The starting design is a nanobody modelled against a CggR N-terminal DNA binding domain-containing protein, with all three CDR loops resting on a patch of helices and an adjoining loop. Every structure and binding effect described here is computed, not measured.

Target sequence: MFSSLEEEIELIKRHVTILRLVKELQPVGIIKLSDISGLPQHKVRYSLRILEKKGIIKPSSSGAVITEKAEELLSNLERDIRRIKRELDECLE

Starting nanobody: QLQLVESGGGLVQAGGSMRLSCAASRNIRLSPVGWHRQAPGKQRELVAKINYLKTDYADSVKGRFTISRDNTKNTVYLQMNSLKVEDTAVYYCAAYDVKADKTYWGQGTQVTVSS

Folding the sequences together gives this model.
Amino acid sequence: MFSSLEEEIELIKRHVTILRLVKELQPVGIIKLSDISGLPQHKVRYSLRILEKKGIIKPSSSGAVITEKAEELLSNLERDIRRIKRELDECLE
Amino acid sequence: QLQLVESGGGLVQAGGSMRLSCAASRNIRLSPVGWHRQAPGKQRELVAKINYLKTDYADSVKGRFTISRDNTKNTVYLQMNSLKVEDTAVYYCAAYDVKADKTYWGQGTQVTVSS
């Protein structure tokens, strides 16, 4: 149960990190994101694919760029994380 | 353009500790930075590397050396513990400048481990 959840949390952490790097470096591709982050290219590619599918980033001729959805996600991130933490804490009751 | 200055080297007895610093002339928050060393008569080798999310170490120093970064000081450190005579070398830092797409090197700092 928790090992599967921990895997999903690690994926979310990676996706958010890649998103923040795209925001700072855009337009940016897989190779440069891999070099800067230290992540293998296949993990970068997967994160970019997920972010694109959700409309958070979009492709361009020179690499990935963020969308307005990215700004919305990042501006709400602290609130959403705190809510999830509170929901998990309810299991201790 | 990016200037790197190493410091903190010197003489230390085997089993001792030493911390090297690599100070950059400007922001290196996103820059991969590596510590390399070159012993006399040997090729320069990567010892430790820090990227945005990861650190990596040569097998010969794992568990003894720690690379870290202080972005407020534009400085990368190499903490060296349990030093051995074979760690004796000139230590260089190298940083990849993302904007210039180029790697810059410092002048090096000597580390000498005596038995």

Residues are numbered sequentially along each chain, not by an antibody scheme. In the binder's CDR1, R29 forms a salt bridge with target E24, and L30 lies against target E24 and L25. In CDR2, N51 hydrogen-bonds to the backbone of target D35, while Y52 and L53 pair their backbones with those of target I36 and S37. Y52 and L53 also cover target T17, L21 and L39 between them, and K54 meets target G38. From CDR3, V98 rests on target I36.

## Trial 1: L30->G + P32->Q

With L30->G + P32->Q, the nanobody is predicted to bind far more weakly than the starting design. Binder L30 had covered target E24 and L25, while P32 only grazed target D35 and I36. The variant cannot be placed reliably. Losing both a hydrophobic side chain and a rigid proline may loosen CDR1.

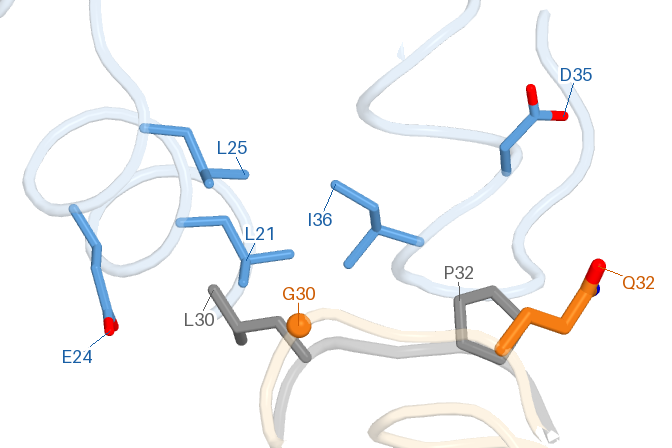
L30->G + P32->Q, with old side chains in gray, new ones in orange, and target L21, E24, L25, D35 and I36 in blue. Here and below, any dashes link polar atoms that lie close in one sampled model; only those that persist from model to model count as bonds in the text.

## Trial 2: N51->F

N51->F alone gives a predicted loss. The hydrogen bond to the target D35 backbone disappears, and the ring settles against target L21, I36 and S37. The binder shifts, taking its R29 away from target E24 and near the like-charged R20. The new hydrophobic contact apparently does not repay these costs.

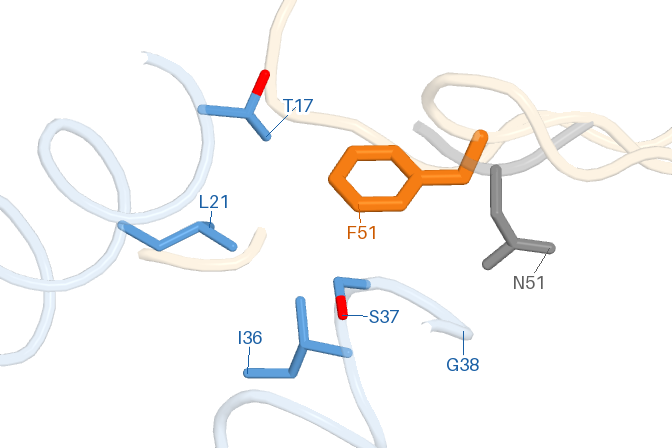
N51->F beside target L21, I36, S37 and G38.

## Trial 3: L30->F + L53->R

The pair L30->F + L53->R is predicted to bind far worse. Binder L53 had lain against target T17, S37 and L39, and no dependable arrangement emerges for the variant. Either extra bulk at position 30 or a long, charged side chain at 53 could be responsible.

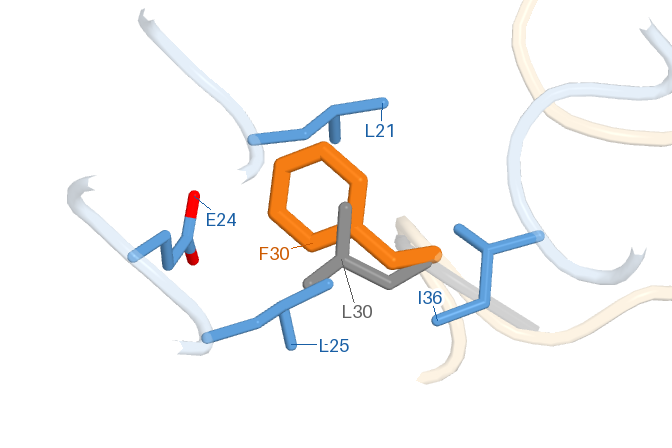
L30->F near target L21, E24, L25 and I36.

## Trial 4: L30->F + V98->I

A large predicted loss follows L30->F + V98->I. Both edits enlarge hydrophobic side chains already in contact, L30 with target E24 and L25, and V98 with target I36. Crowding is plausible, but the variant's position is too uncertain to show it.

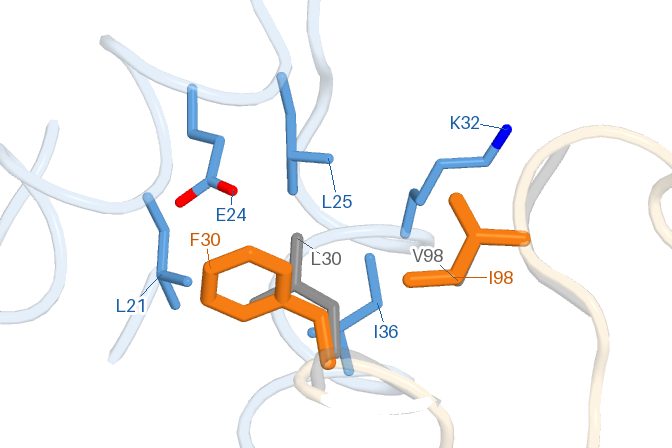
L30->F + V98->I with target L21, E24, L25, K32 and I36.

## Trial 5: L30->F + A100->D

Combining L30->F + A100->D is predicted to weaken binding, and the placement is again uncertain. Binder A100 had no lasting target contact to lose. Suspicion falls on the phenylalanine shared with the previous two trials, although it is not tested alone.

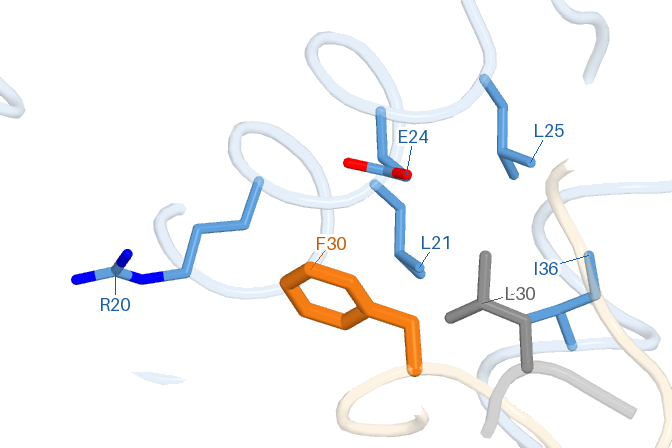
L30->F among target R20, L21, E24, L25 and I36.

## Trial 6: P32->A + Y52->F

The variant P32->A + Y52->F is predicted to bind worse, so the starting design remains the running best. Binder F52 keeps the tyrosine's neighbours but loses the backbone hydrogen bond to target I36, and A32 makes no steady contact. The bonds from binder R29 to target E24 and from binder N51 to target D35 also go. Modest edits thus seem able to disturb polar contacts elsewhere.

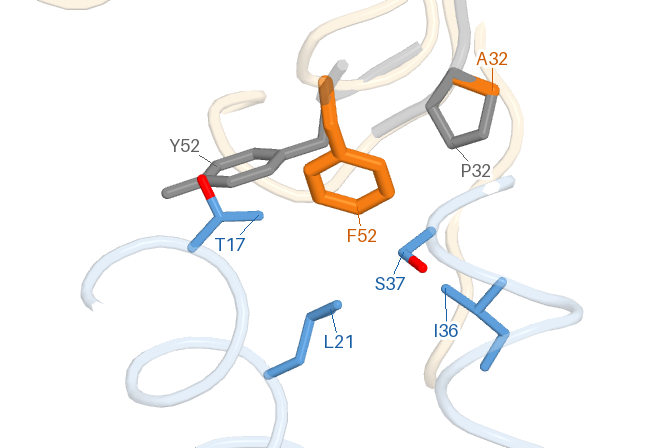
P32->A + Y52->F with target T17, L21, I36 and S37.

## Trial 7: N51->Y + V98->I

With N51->Y + V98->I, the nanobody is predicted to bind more tightly, and both edits are carried forward in the new running best. Binder Y51 gives up the hydrogen bond to target D35 and lies along I36, S37 and G38. Position 98 moves from target I36 to E24 and L25.

As the binder shifts, its P32 reaches target I36, its L30 trades target L25 for R20, and its R29 leaves target E24 to sit near R20. N51->F also broke that salt bridge, so better packing may compensate here, though neither edit can take sole credit.

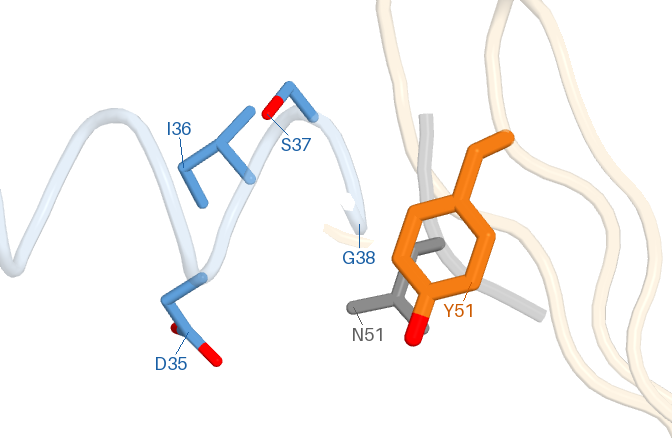
N51->Y beside target D35, I36, S37 and G38.

## Trial 8: L53->E + Y96->Q

Against the new running best, L53->E + Y96->Q is a predicted loss. Binder L53, which touched target K13 after the shift, becomes a glutamate hydrogen-bonded to target T17. Binder Q96 loses the tyrosine's contact with target I36, and K54 loses a hydrogen bond to the target G38 backbone. The added bond seems too little to replace them.

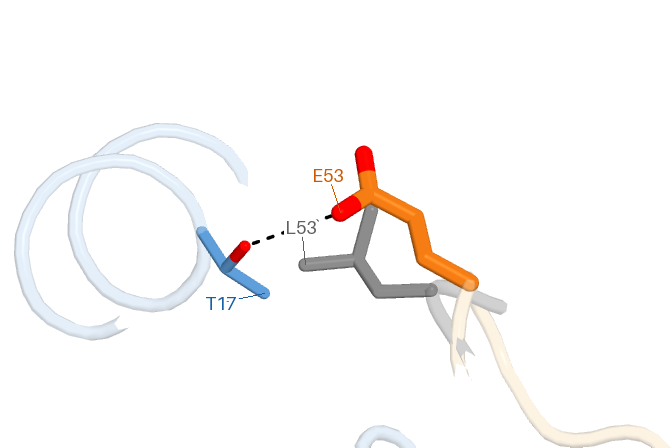
L53->E next to target T17.

## Trial 9: L53->M + K99->R

The conservative pair L53->M + K99->R is predicted to bind more weakly. Binder M53 touches target T17 as well as K13, while R99 loses the lysine's faint contact with target E24. These small changes do not readily explain the result.

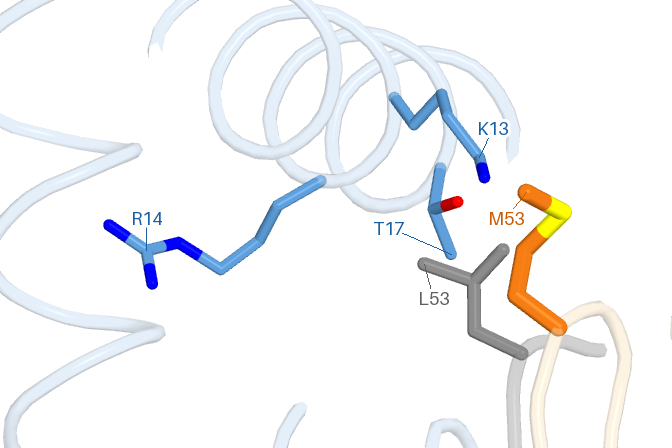
L53->M beside target K13, R14 and T17.

## Trial 10: R29->E + K99->R

Predicted binding is essentially unchanged by R29->E + K99->R, and neither edit is kept. Binder E29 turns the like-charge approach to target R20 into a salt bridge, and R99 forms another with target E24. Such pairs may earn little because charged groups must shed favourable interactions with water to form them.

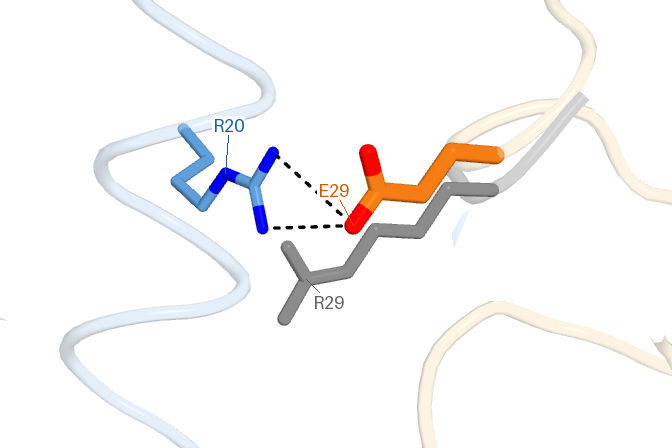
R29->E next to target R20.

## Trial 11: K54->I + D101->F

K54->I + D101->F brings a large predicted loss. Binder K54 had hydrogen-bonded to the backbone of target G38, and D101 had formed a salt bridge with target K32. Hydrophobic side chains cannot supply such bonds, which may be why the variant finds no well-defined seat.

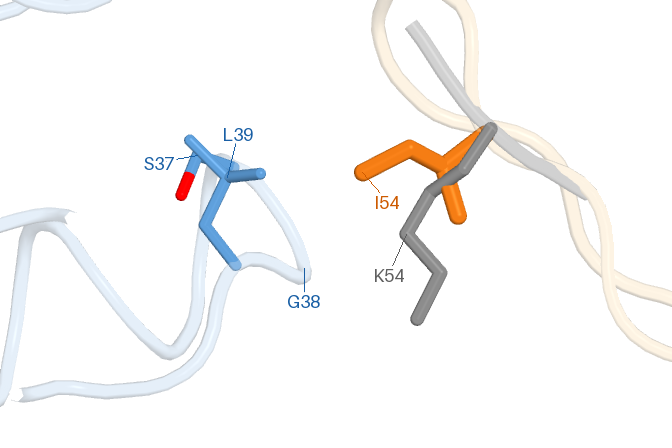
K54->I near target S37, G38 and L39.

## Trial 12: L30->F + Y51->T

The nanobody carrying L30->F + Y51->T is predicted to bind far more weakly. Binder L30 had leaned on target R20, and Y51 on target I36, S37 and G38, but the new contacts cannot be assigned with confidence. Threonine may cover too little of that surface, though F30 has accompanied a predicted loss every time.

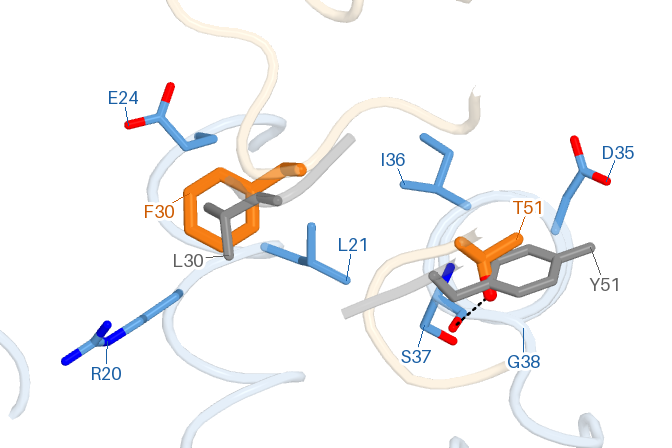
L30->F + Y51->T with target R20, L21, E24 and D35 through G38.

## Trial 13: Y52->K + Y96->F

Far worse binding is predicted for Y52->K + Y96->F. Binder Y52 had touched target T17, and Y96 target I36, and the variant has no trustworthy placement. Since F96 retains a ring, the lysine is the likelier cause, perhaps because it brings positive charge near target R20.

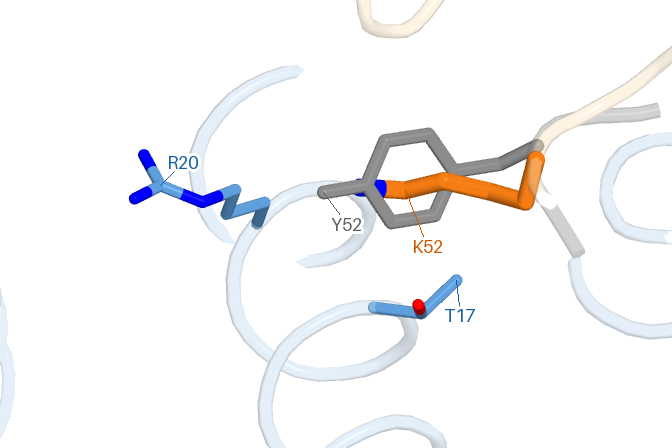
Y52->K near target T17 and R20.

## Trial 14: Y51->N + A100->P

Y51->N + A100->P is predicted to bind worse. Binder N51 recovers its hydrogen bond to target D35, and the nanobody slides back toward its starting position, with R29 on target E24 and L30 on target L25. Position 100 has no lasting contact before or after. Because I98 is still present, this suggests that residue 51 governs the shift, although the proline could also affect CDR3.

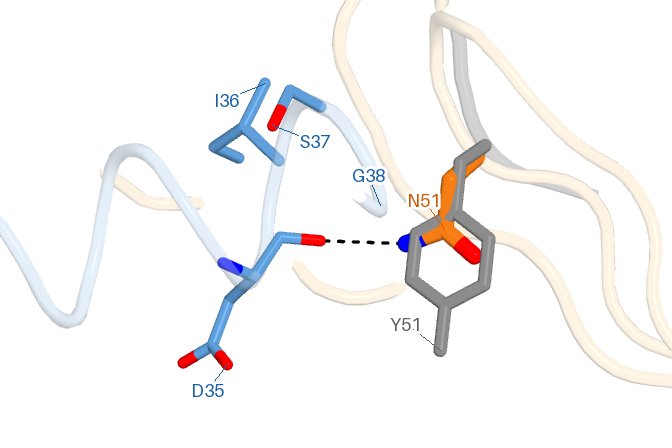
Y51->N beside target D35, I36, S37 and G38.

## Trial 15: Y52->P

The single edit Y52->P gives a large predicted gain and joins the running best. Where the tyrosine touched target T17, the proline sits against S37. Binder L53 leaves target K13 for R14 and T17 and regains its backbone hydrogen bond with target S37. In exchange, binder Y51 loses target I36, and K54 loses its hydrogen bond to target G38. Proline restricts the backbone, so it may hold CDR2 in a shape that seats the neighbouring leucine well.

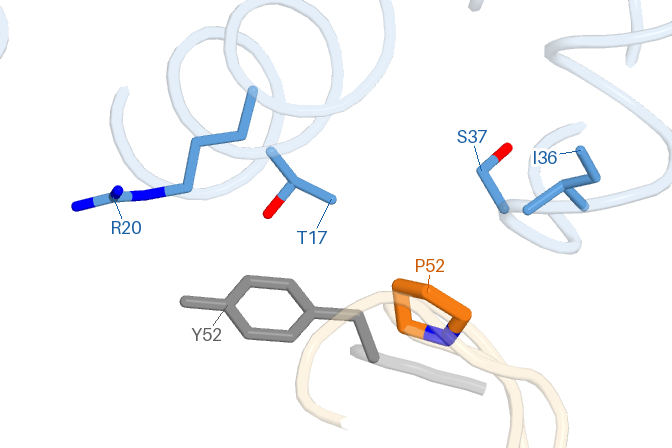
Y52->P among target T17, R20, I36 and S37.

## Trial 16: Y96->L

Y96->L leaves predicted binding about the same and is not adopted. The tyrosine rested against target I36, whereas the leucine only brushes it. Close contact from this position seems dispensable, perhaps because binder P32 and I98 also cover that residue in the running best.

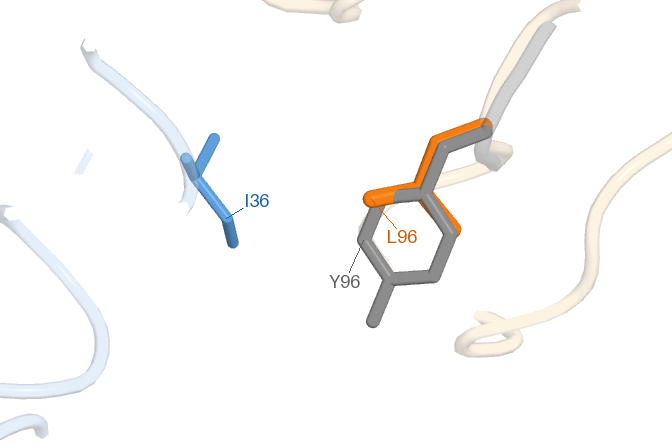
Y96->L next to target I36.

## Trial 17: Y51->L

With Y51->L, the nanobody is predicted to bind about as well as the running best, which keeps its tyrosine. Leucine lies against the same target residues, S37 and G38. With P52 present, position 51 appears to need neither a ring nor a hydroxyl.

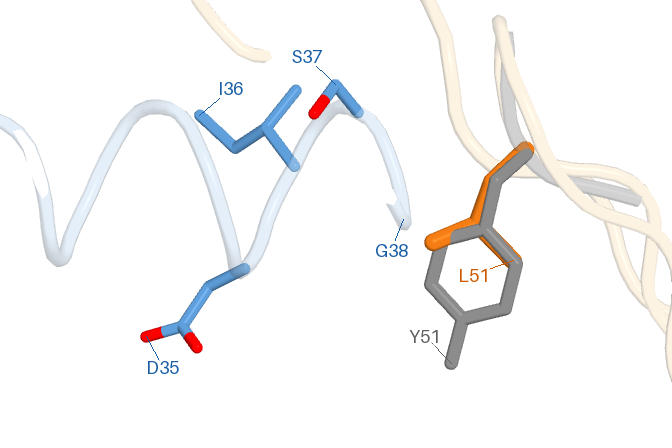
Y51->L beside target D35, I36, S37 and G38.

## The final design and what the target favours

The best design overall carries N51->Y + Y52->P + V98->I. It is predicted to bind far more tightly than the starting design, and its interface is modelled with confidence.

Final nanobody: QLQLVESGGGLVQAGGSMRLSCAASRNIRLSPVGWHRQAPGKQRELVAKIYPLKTDYADSVKGRFTISRDNTKNTVYLQMNSLKVEDTAVYYCAAYDIKADKTYWGQGTQVTVSS

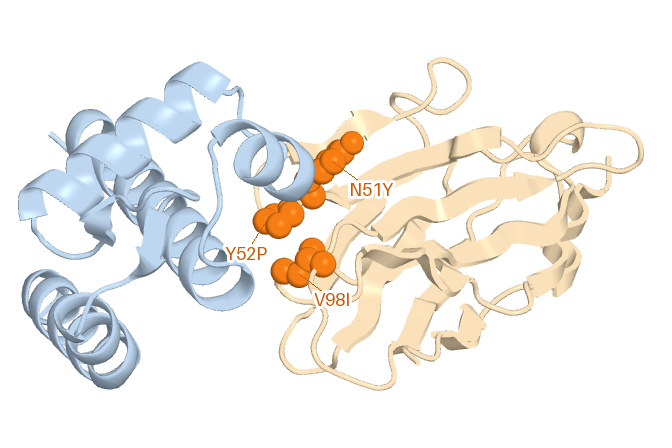
The final complex, with the target in pale blue, the binder in pale orange and the side chains changed from the start as orange spheres.

The predictions chiefly favour a CDR2 fitted to the end of the target helix at S37 and the loop beyond it. Proline at binder position 52 is the clearest single gain. Beside it, leucine at 53 covers target R14, T17, S37 and L39 and bonds to the S37 backbone. Position 51 then accepts tyrosine or leucine against target S37 and G38, although phenylalanine was a predicted loss in the starting design. Binder K54 also meets target G38.

Around this core, the favoured design uses medium-sized nonpolar side chains: L30 against target R20 and L21, P32 against target I36, and I98 against target L25 and I36. Position 96 tolerates tyrosine or leucine. Binder K99 pairs with target E24, but adding salt bridges brought no predicted gain, and binder R29 is tolerated near target R20.

The predictions argue against phenylalanine or glycine at binder position 30, lysine at 52, arginine, glutamate or methionine at 53, and hydrophobic replacements for K54 and D101. These cautions all rest on paired edits made before P52 was introduced, so they are less certain than the predicted benefit of that proline.